# Fitting a Nanobody to a Mixed Acidic and Nonpolar Surface

This target site poses a chemical problem: it mixes surfaces that want different partners. Acidic residues (D81, D82, D90, E113) sit close to nonpolar ones (I48, L83, I84, V85, V87, I110, L115), and exposed loop backbone offers further hydrogen bonds. A binder must answer charge, grease and backbone together.

The target is a CBS domain-containing protein from Candidatus Glassbacteria, and the sequence used may be one domain of it.

Target sequence: MEKVSDMLKVKGSQVLTIYEDKTIADAVAVLVEHNIGSLIVMDHQHKIAGIITERDVLRLTHRHSRDFLGLKVKDGMTRKDDLIVGVLEDTLDYIMQVMTQNKIRHVPIIQGERLLGLLSIGDVVKAQLHAATTENHYLRDYLGDKYPA

The binder is a nanobody, numbered sequentially along the chain shown, and its CDR2 and CDR3 loops make the contacts.

Starting binder sequence: QVQLVESGGGLVQAGGSLKVSCAASGRSISTYTVAWFRQAPGKEREFVSGIRRDDYTYYADSVKGRFTISRDNTKNTVSLQMDSLKPEDTAVYYCAASPGGYLFSVKPEDFDYWGQGTQVTVSS

Backbone model:
């Protein structure tokens, strides 16, 4: 699996979102209920405002008292100006490099301003492992055919 | 590492048009976000327009509707067509490139590679 577009065909394109004026408590409820690590944050014009992750929530618990659950999502999220994204033509190798270099675990996928999906580091690692295993299998078959045991 | 060279600056009357171009060498610009910034005398460098690696274009409010950014991957260039020019558009125009994947790169700090600039002067 070589491109983001190929991955989205397999994973699907639905992404859970939350409005930026919801509370951190609301975000936590969605993350826990759906057993997911991140939510795309939207404004009321249906544009991407940012991303809120479990790590962002953890960071808020450190910086705030027990009142962090009442903070707005927009106050704890990675804002769109700092948001790193992928596009359909990106390779999964590029996405993996972006994730490792920037120490992020989720990359929203966009076309123009439209949200198309979300890739996690788990999605990318699984696909890259499968590609490497498949390549190894082909190399062993080629070497076995050319140099019979 | 990409190297950027701007060209096409000059003197033009208000209401006129001018096209500035940014030629890249060393690497293909197709994987970069490329942007134009401008700096008027005594002012800070400000964002003008950007083109993302998926060809999505975005503009500062002050130039929206008058300026058009485009990329030609075969010539490895990014161009800025400037129409309906005003005296306040007078500045040195810089092209800049970022290998990063930001949704919108609009701050000078987001860009790693810079050209030397080309002067655009709009007479009243």
């Amino acid at each position: 699996m070589e491109k983001v577009s190929d991955m989205l065909k397999v994973k699907g394109s639905q992404v859970l979102t939350i409005y930026e004026d919801k509370t951190i408590a609301d975000a936590v409820a969605v993350l826990v209920e759906h057993n997911i690590g991140s939510l795309i944050v939207m404004d009321h014009q249906h544009k991407i405002a940012g991303i809120i992750t479990e790590r962002d929530v953890l960071r808020l618990t450190h910086r705030h008292s027990r009142d962090f659950l009442g903070l707005k999502v927009k106050d704890g999220m990675t804002r769109k100006d700092d948001l790193i994204v992928g596009v359909l033509e990106d390779t999964l190798d590029y996405i993996m490099q972006v994730m490792t270099q920037n120490k992020i675990r989720h990359v929203p996928i966009i076309q123009g301003e439209r949200l198309l999906g979300l890739l996690s580091i788990g999605d990318v690692v699984k696909a890259q492992l499968h590609a490497a295993t498949t390549e190894n299998h082909y190399l062993r078959d080629y070497l076995g055919d050319k140099y019979p045991a | 590492q990409v190297q950027l060279v701007e060209s096409g600056g000059g003197l033009v009357q208000a209401g006129g048009s001018l096209k500035v171009s940014c030629a890249a060498s060393g690497r293909s610009i197709s994987t970069y976000t490329v942007a134009w910034f401008r700096q008027a005398p005594g002012k800070e460098r400000e964002f003008v327009s950007g083109i993302r690696r998926d060809d999505y274009t975005y503009y500062a409010d002050s130039v929206k509707g008058r300026f058009t950014i485009s990329r030609d991957n075969t010539k490895n260039t990014v161009s800025l067509q400037m129409d309906s020019l005003k005296p306040e558009d007078t500045a040195v125009y810089y092209c800049a490139a970022s290998p990063g994947g930001y949704l919108f790169s609009v701050k000078p700090e987001d860009f790693d590679y810079w050209g030397q600039g080309t002067q655009v002067t709009v007479s009243s």

The structures are models, and each effect on binding was likewise computed from the modelled interface, not measured in an experiment.

In the starting binder's CDR2, the R52 side chain lay against target I110 and hydrogen-bonded to the backbone of G112. R53 formed a salt bridge with D90, lay against Y94 and hydrogen-bonded to the backbone of V85. D54 touched V87 and also hydrogen-bonded to the backbone of G112, while Y56 covered G112 and E113 and hydrogen-bonded to E113. In CDR3, G101 paired backbone to backbone with V85, Y102 lay over D82 and I84, and L103 rested on V85 while pairing with the backbone of L83.

## Where both loops meet the target

Predicted binding after Y56I and G101A was far weaker, so the starting binder remained the running best. The model did not settle on a trustworthy placement, leaving the new contacts unknown. Isoleucine lacks the aromatic ring and hydroxyl that Y56 offered G112 and E113, which may have mattered, but the two replacements cannot be separated.

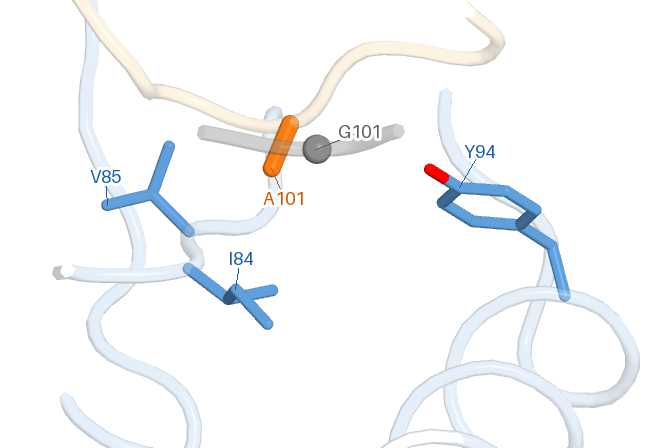
G101A laid onto the earlier pose, near target I84, V85 and Y94; the old side chain is gray, the new one orange and the target's residues blue. Each close-up shows one of several predicted models, with close polar atoms joined by dashes; only those that persist from model to model count as bonds in the text.

Predicted affinity for the P99Y variant went down, and it was set aside. P99 had made only slight contact with target Y94. Y99 lay against that residue and added a backbone hydrogen bond to it. These contacts look favorable, so they do not explain the result.

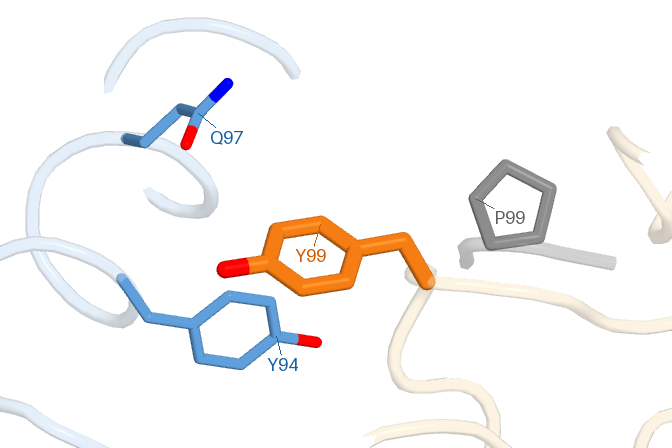
P99Y beside target residues Y94 and Q97.

P99Y with Y102R left a binder predicted to be about as good as the running best, which stayed in place. Y99 now touched target Y94 and Q97 and hydrogen-bonded to Q97. R102 kept Y102's contact with D82 and I84 and added a side-chain hydrogen bond to the backbone of D82, while binder F104 came to rest on E113. Arginine's positive charge plausibly suits this acidic stretch, and may have offset the cost seen with P99Y alone.

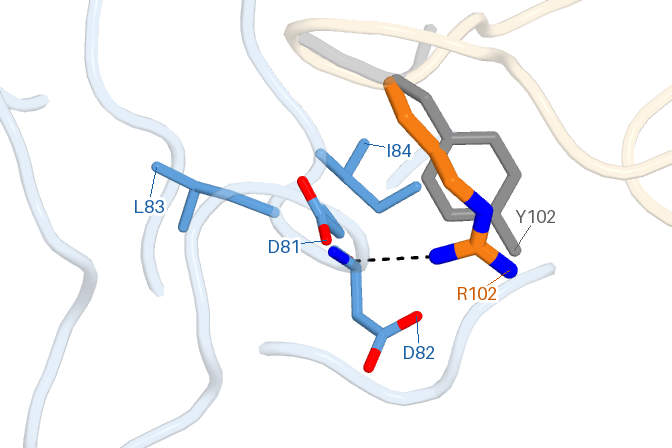
Y102R beside target residues D81, D82, L83 and I84.

## CDR2 between D90 and E113

R53W, Y56F and P99I in the binder, when compared with the running best, produced much looser predicted binding, and the candidate was dropped. No reliable arrangement emerged, so only the old contacts can guide interpretation. Tryptophan has no positive charge with which to replace R53's salt bridge to target D90, a likely loss, though the other two replacements may share the blame.

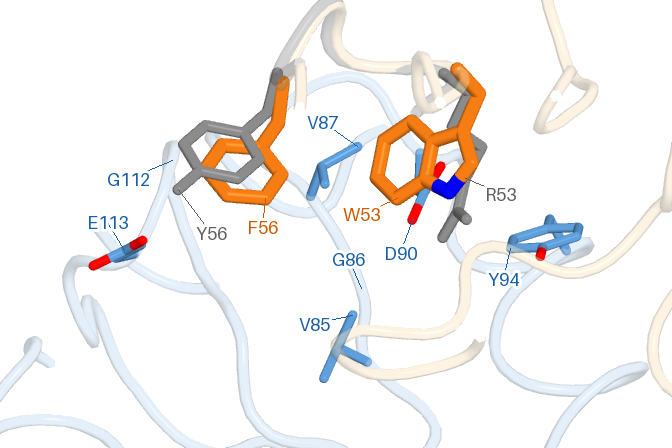
R53W and Y56F laid onto the earlier pose, near target V85, G86, V87, D90, Y94, G112 and E113.

Given Y56W alone, the variant was expected to fall short of the running best in binding the target, and it was not kept. Y56 had covered target G112 and E113 and hydrogen-bonded to E113. Tryptophan is also aromatic, but its placement here was too uncertain to show which contacts survived. The reason stays open.

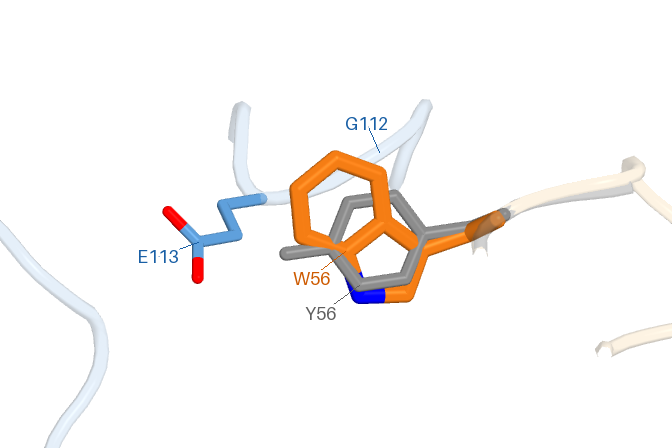
Y56W beside target residues G112 and E113.

With R53G, Y56N and L103E, the variant's predicted grip on the target was far looser than before, and the starting binder was retained. Its modelled position could not be trusted. L103 had rested on nonpolar V85, so an acidic glutamate there, close to target D81 and D82, is a plausible source of trouble. R53G also removed the partner of D90, and the trio cannot be untangled.

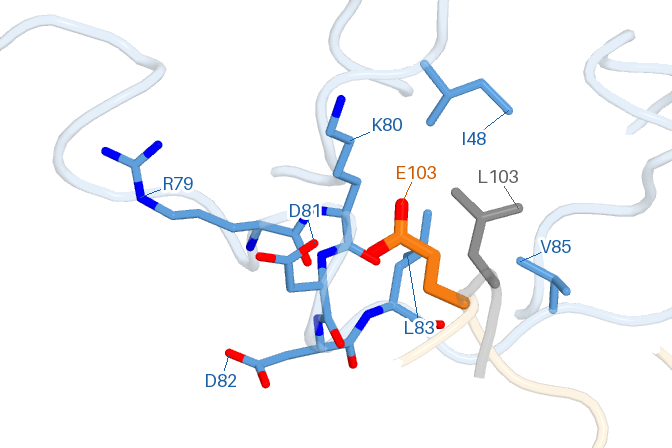
L103E laid onto the earlier pose, near target I48, R79, K80, D81, D82, L83 and V85.

## CDR3 over the nonpolar patch

Predicted binding after Y102R, L103W and D110Y was stronger, and this candidate became the running best. R102 hydrogen-bonded to the backbone of target D82 and lay over D82, L83 and I84. W103 kept L103's backbone pairing with L83 but now reached I48, K80, L83, V85, I110 and L115. Y110 hydrogen-bonded to D82, where D110 had held no steady contact. R53 lost its hydrogen bond to the backbone of V85. Tryptophan's larger nonpolar surface probably helped, but the credit belongs to the set.

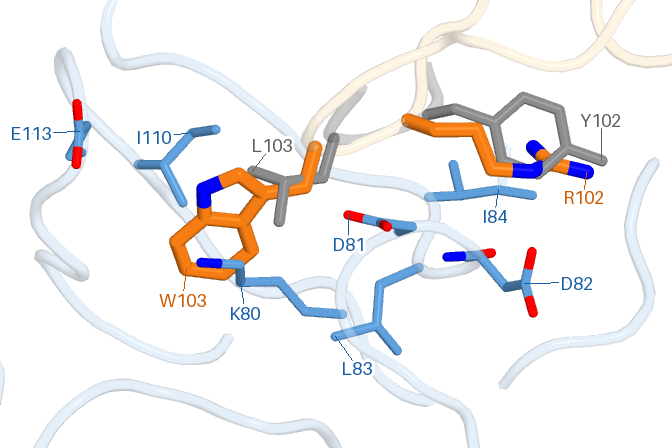
L103W and Y102R near target residues K80, D81, D82, L83, I84, I110 and E113.

Predicted affinity for the Y110Q variant stayed about the same, and the running best was left unchanged. Q110 made no steady contact, so the hydrogen bond from Y110 to target D82 disappeared, and R102 no longer touched I84. The inference is that this hydrogen bond contributes little.

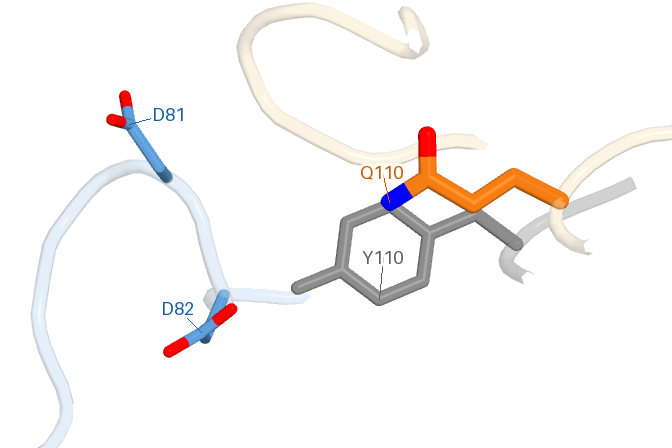
Y110Q beside target residues D81 and D82.

## The helix around Y94

P99Y and V106I left what was predicted to be a stronger binder, and both were carried forward. Y99 lay against target Y94 and hydrogen-bonded to Q97, whereas P99 had made only slight contact with Y94. Position 106 had no steady contact before or after. Elsewhere, R53 regained its hydrogen bond to the backbone of V85 and added one to Y94, and the backbone of G100 also hydrogen-bonded to Y94. Tyrosine's mix of aromatic and polar character may suit this helix. P99Y alone had looked unfavorable in the starting binder, so its value seems to depend on its surroundings or on V106I.

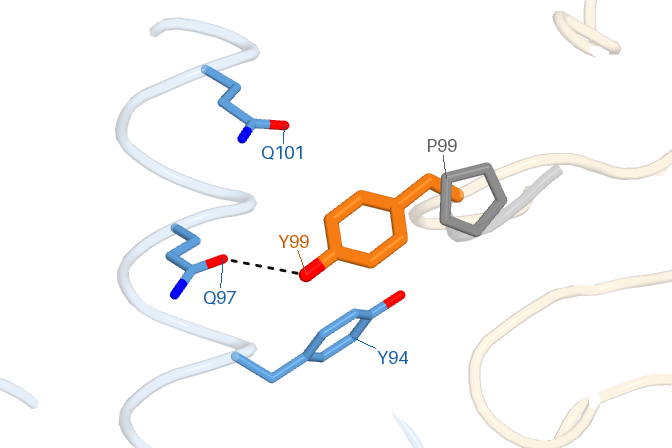
P99Y beside target residues Y94, Q97 and Q101.

R53N in the binder, when compared with the running best, produced far looser predicted binding, so R53 was kept. R53 had bridged target D90, rested on Y94 and hydrogen-bonded to both Y94 and the backbone of V85. Asparagine's own contacts could not be modelled with confidence. Being neutral, it cannot form the salt bridge, which is the likeliest reason, and here no second replacement clouds the reading.

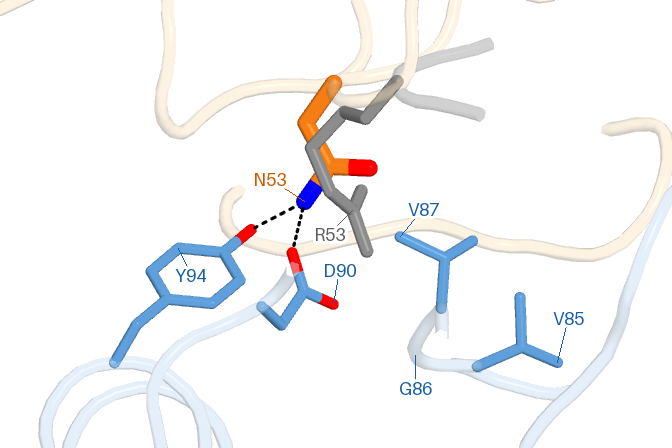
R53N near target residues V85, G86, V87, D90 and Y94.

## The acidic edge and the patch beside it

Given R102Y and W103L, the variant was expected to fall far short of the running best in binding the target, and neither was adopted. Y102 still touched target D82 and I84 but lost the hydrogen bond to the backbone of D82. L103 kept its backbone pairing with L83, yet touched only V85 where W103 had spread over I48, K80, V85, I110 and L115. R52 also left I110, and G100 lost its hydrogen bond to Y94. The reduced nonpolar cover probably counted, alongside the loss of arginine.

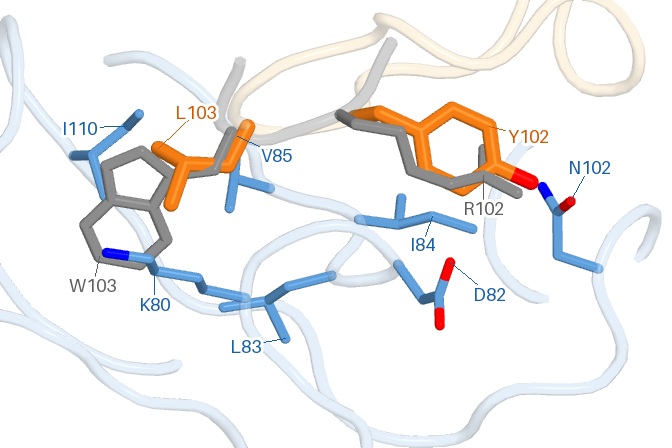
W103L and R102Y near target residues K80, D82, L83, I84, V85, N102 and I110.

With R102A and I106P, the variant's predicted grip on the target was far looser than before, and the running best stood. A102 only grazed target L83, giving up the hydrogen bond to D82's backbone and the contacts with D82 and I84. Position 106 again touched nothing steadily. F104 gained contact with K80, but D54 lost its hydrogen bond to the backbone of G112, and W103 lost its pairing with L83. Alanine, small and uncharged, cannot replace what arginine offered, though I106P may also have contributed.

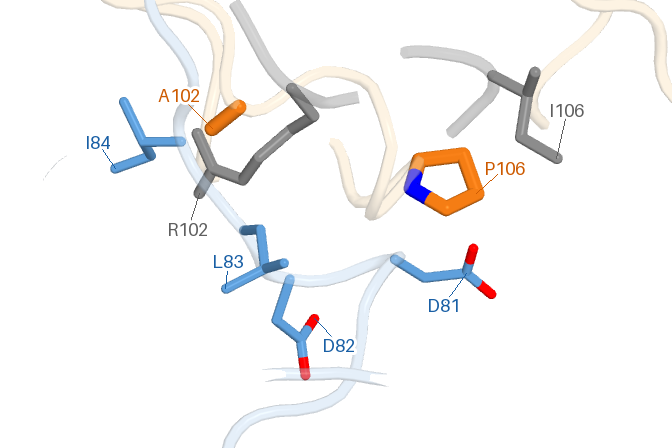
R102A and I106P near target residues D81, D82, L83 and I84.

Predicted binding after D54R, W103P and K107R was far weaker, and all three were discarded. D54 had touched target V87 and hydrogen-bonded to the backbone of G112, W103 had covered the nonpolar patch, and K107 had formed a salt bridge with D82. The new contacts could not be established. Proline is much smaller than tryptophan and not aromatic, so lost cover over the patch is a reasonable suspicion, but no replacement was isolated.

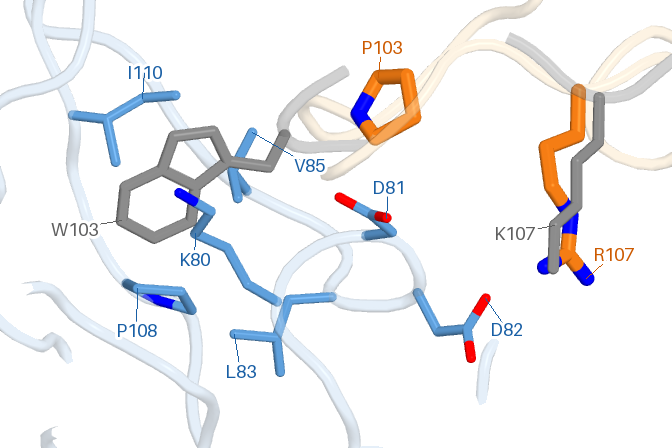
W103P and K107R laid onto the earlier pose, near target K80, D81, D82, L83, V85, P108 and I110.

Predicted affinity for the Y56E, G100I and Y110P variant went down, and the running best was unchanged. E56 still touched target G112 but sat close to E113, and two negative charges tend to repel. I100 gained contact with I84 in exchange for G100's backbone hydrogen bond to Y94, while Y99 and G101 formed new backbone hydrogen bonds to Y94. P110 lost the hydrogen bond to D82, R53 lost its own to V85's backbone, and R102 left D82 and L83. The shares of blame remain unknown.

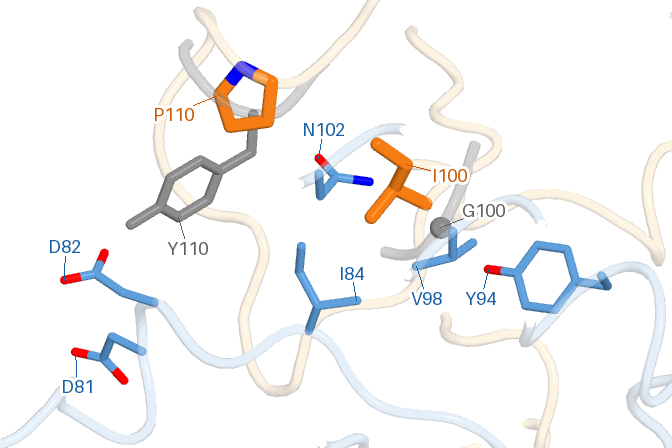
G100I and Y110P near target residues D81, D82, I84, Y94, V98 and N102.

F104L left what was predicted to be a stronger binder, and it was carried forward. F104 had made only slight contact with target D81, whereas L104 lay firmly against it. The smaller side chain may simply fit better here, though so modest a change in contacts explains the gain only in part.

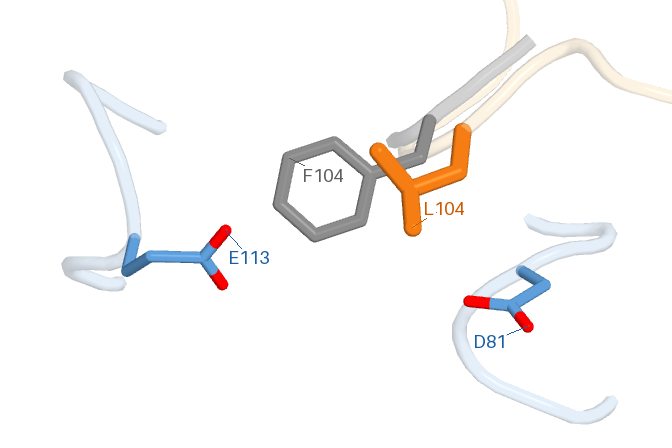
F104L beside target residues D81 and E113.

## CDR2 beside G112 and I110

Y56W in the binder, when compared with the running best, produced tighter predicted binding, and it was adopted. W56 still covered target G112 and E113 but gave up Y56's hydrogen bond to E113. L104 gained a backbone-to-backbone hydrogen bond with D81, while Y110 no longer rested on D82. Tryptophan's broad aromatic surface may compensate for the lost bond. The same replacement had looked unfavorable in the starting binder, and the contacts do not settle why the altered CDR3 reversed that.

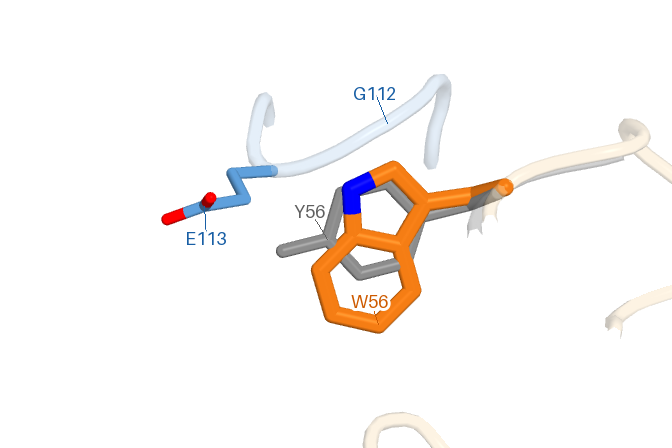
Y56W beside target residues G112 and E113.

Given R52I, the variant was expected to fall far short of the running best in binding the target, so R52 was kept. R52 had touched target I110 and hydrogen-bonded to the backbone of G112; I52 made no steady contact, and the whole binder shifted. Y99 reached Q97, and R102 gained contact with V87 and a backbone pairing with V85. In return, R53 lost its hydrogen bond to V85's backbone, and D54 lost both V87 and the backbone of G112. Isoleucine has no polar side-chain group to replace arginine's hydrogen bond, which probably helped unseat CDR2.

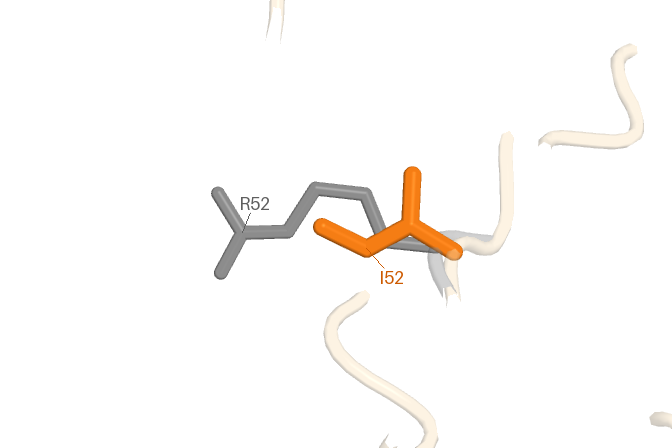
R52I, with the old binder laid onto the new pose; no target residue is close enough to be drawn.

## The assembled interface

The overall best was therefore the binder carrying Y56W, P99Y, Y102R, L103W, F104L, V106I and D110Y, predicted to bind far more strongly than the starting one.

Final binder sequence: QVQLVESGGGLVQAGGSLKVSCAASGRSISTYTVAWFRQAPGKEREFVSGIRRDDWTYYADSVKGRFTISRDNTKNTVSLQMDSLKPEDTAVYYCAASYGGRWLSIKPEYFDYWGQGTQVTVSS

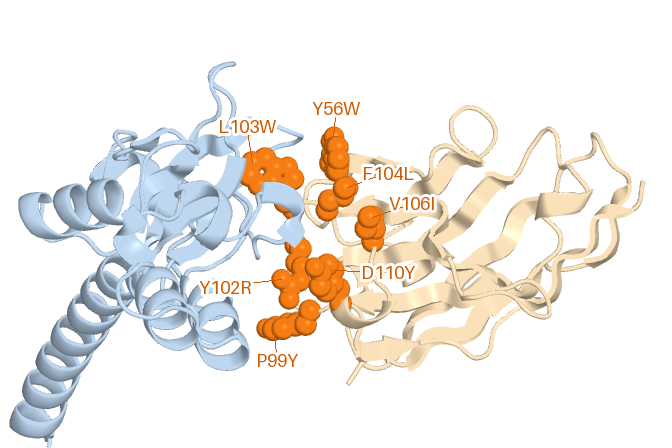
The whole final complex, with the target pale blue, the binder pale orange and the side chains that differ from the start shown as orange spheres.

## What this target wants from a binder

The predictions favor a positively charged anchor in CDR2. R53 should stay arginine to meet target D90 and Y94: asparagine alone was costly, and tryptophan and glycine appeared only in failing combinations. R52 also earns its place, since isoleucine alone was costly. D54 appears useful for reaching V87 and the backbone of G112, but was replaced only alongside others.

Position 56 favors a broad aromatic side chain over G112 and E113, with tryptophan preferred only once CDR3 had changed. An acidic residue there is best avoided, though that evidence comes from a combination.

In CDR3, position 103 favors a large nonpolar side chain, ideally tryptophan, across I48, V85, I110 and L115. Position 102 favors arginine beside D82. Support for both comes from grouped replacements. Leucine at 104 suits D81, on the evidence of a single replacement. Tyrosine at 99 can serve Y94 and Q97, but its value depends on context. The glycines at 100 and 101 offer backbone hydrogen bonds, and bulkier residues there appeared only in weaker combinations. Position 110 seems tolerant, since glutamine matched tyrosine.

Above all, the predictions warn against removing positive charge near the acidic residues, adding negative charge beside them, or shrinking the cover over the nonpolar patch.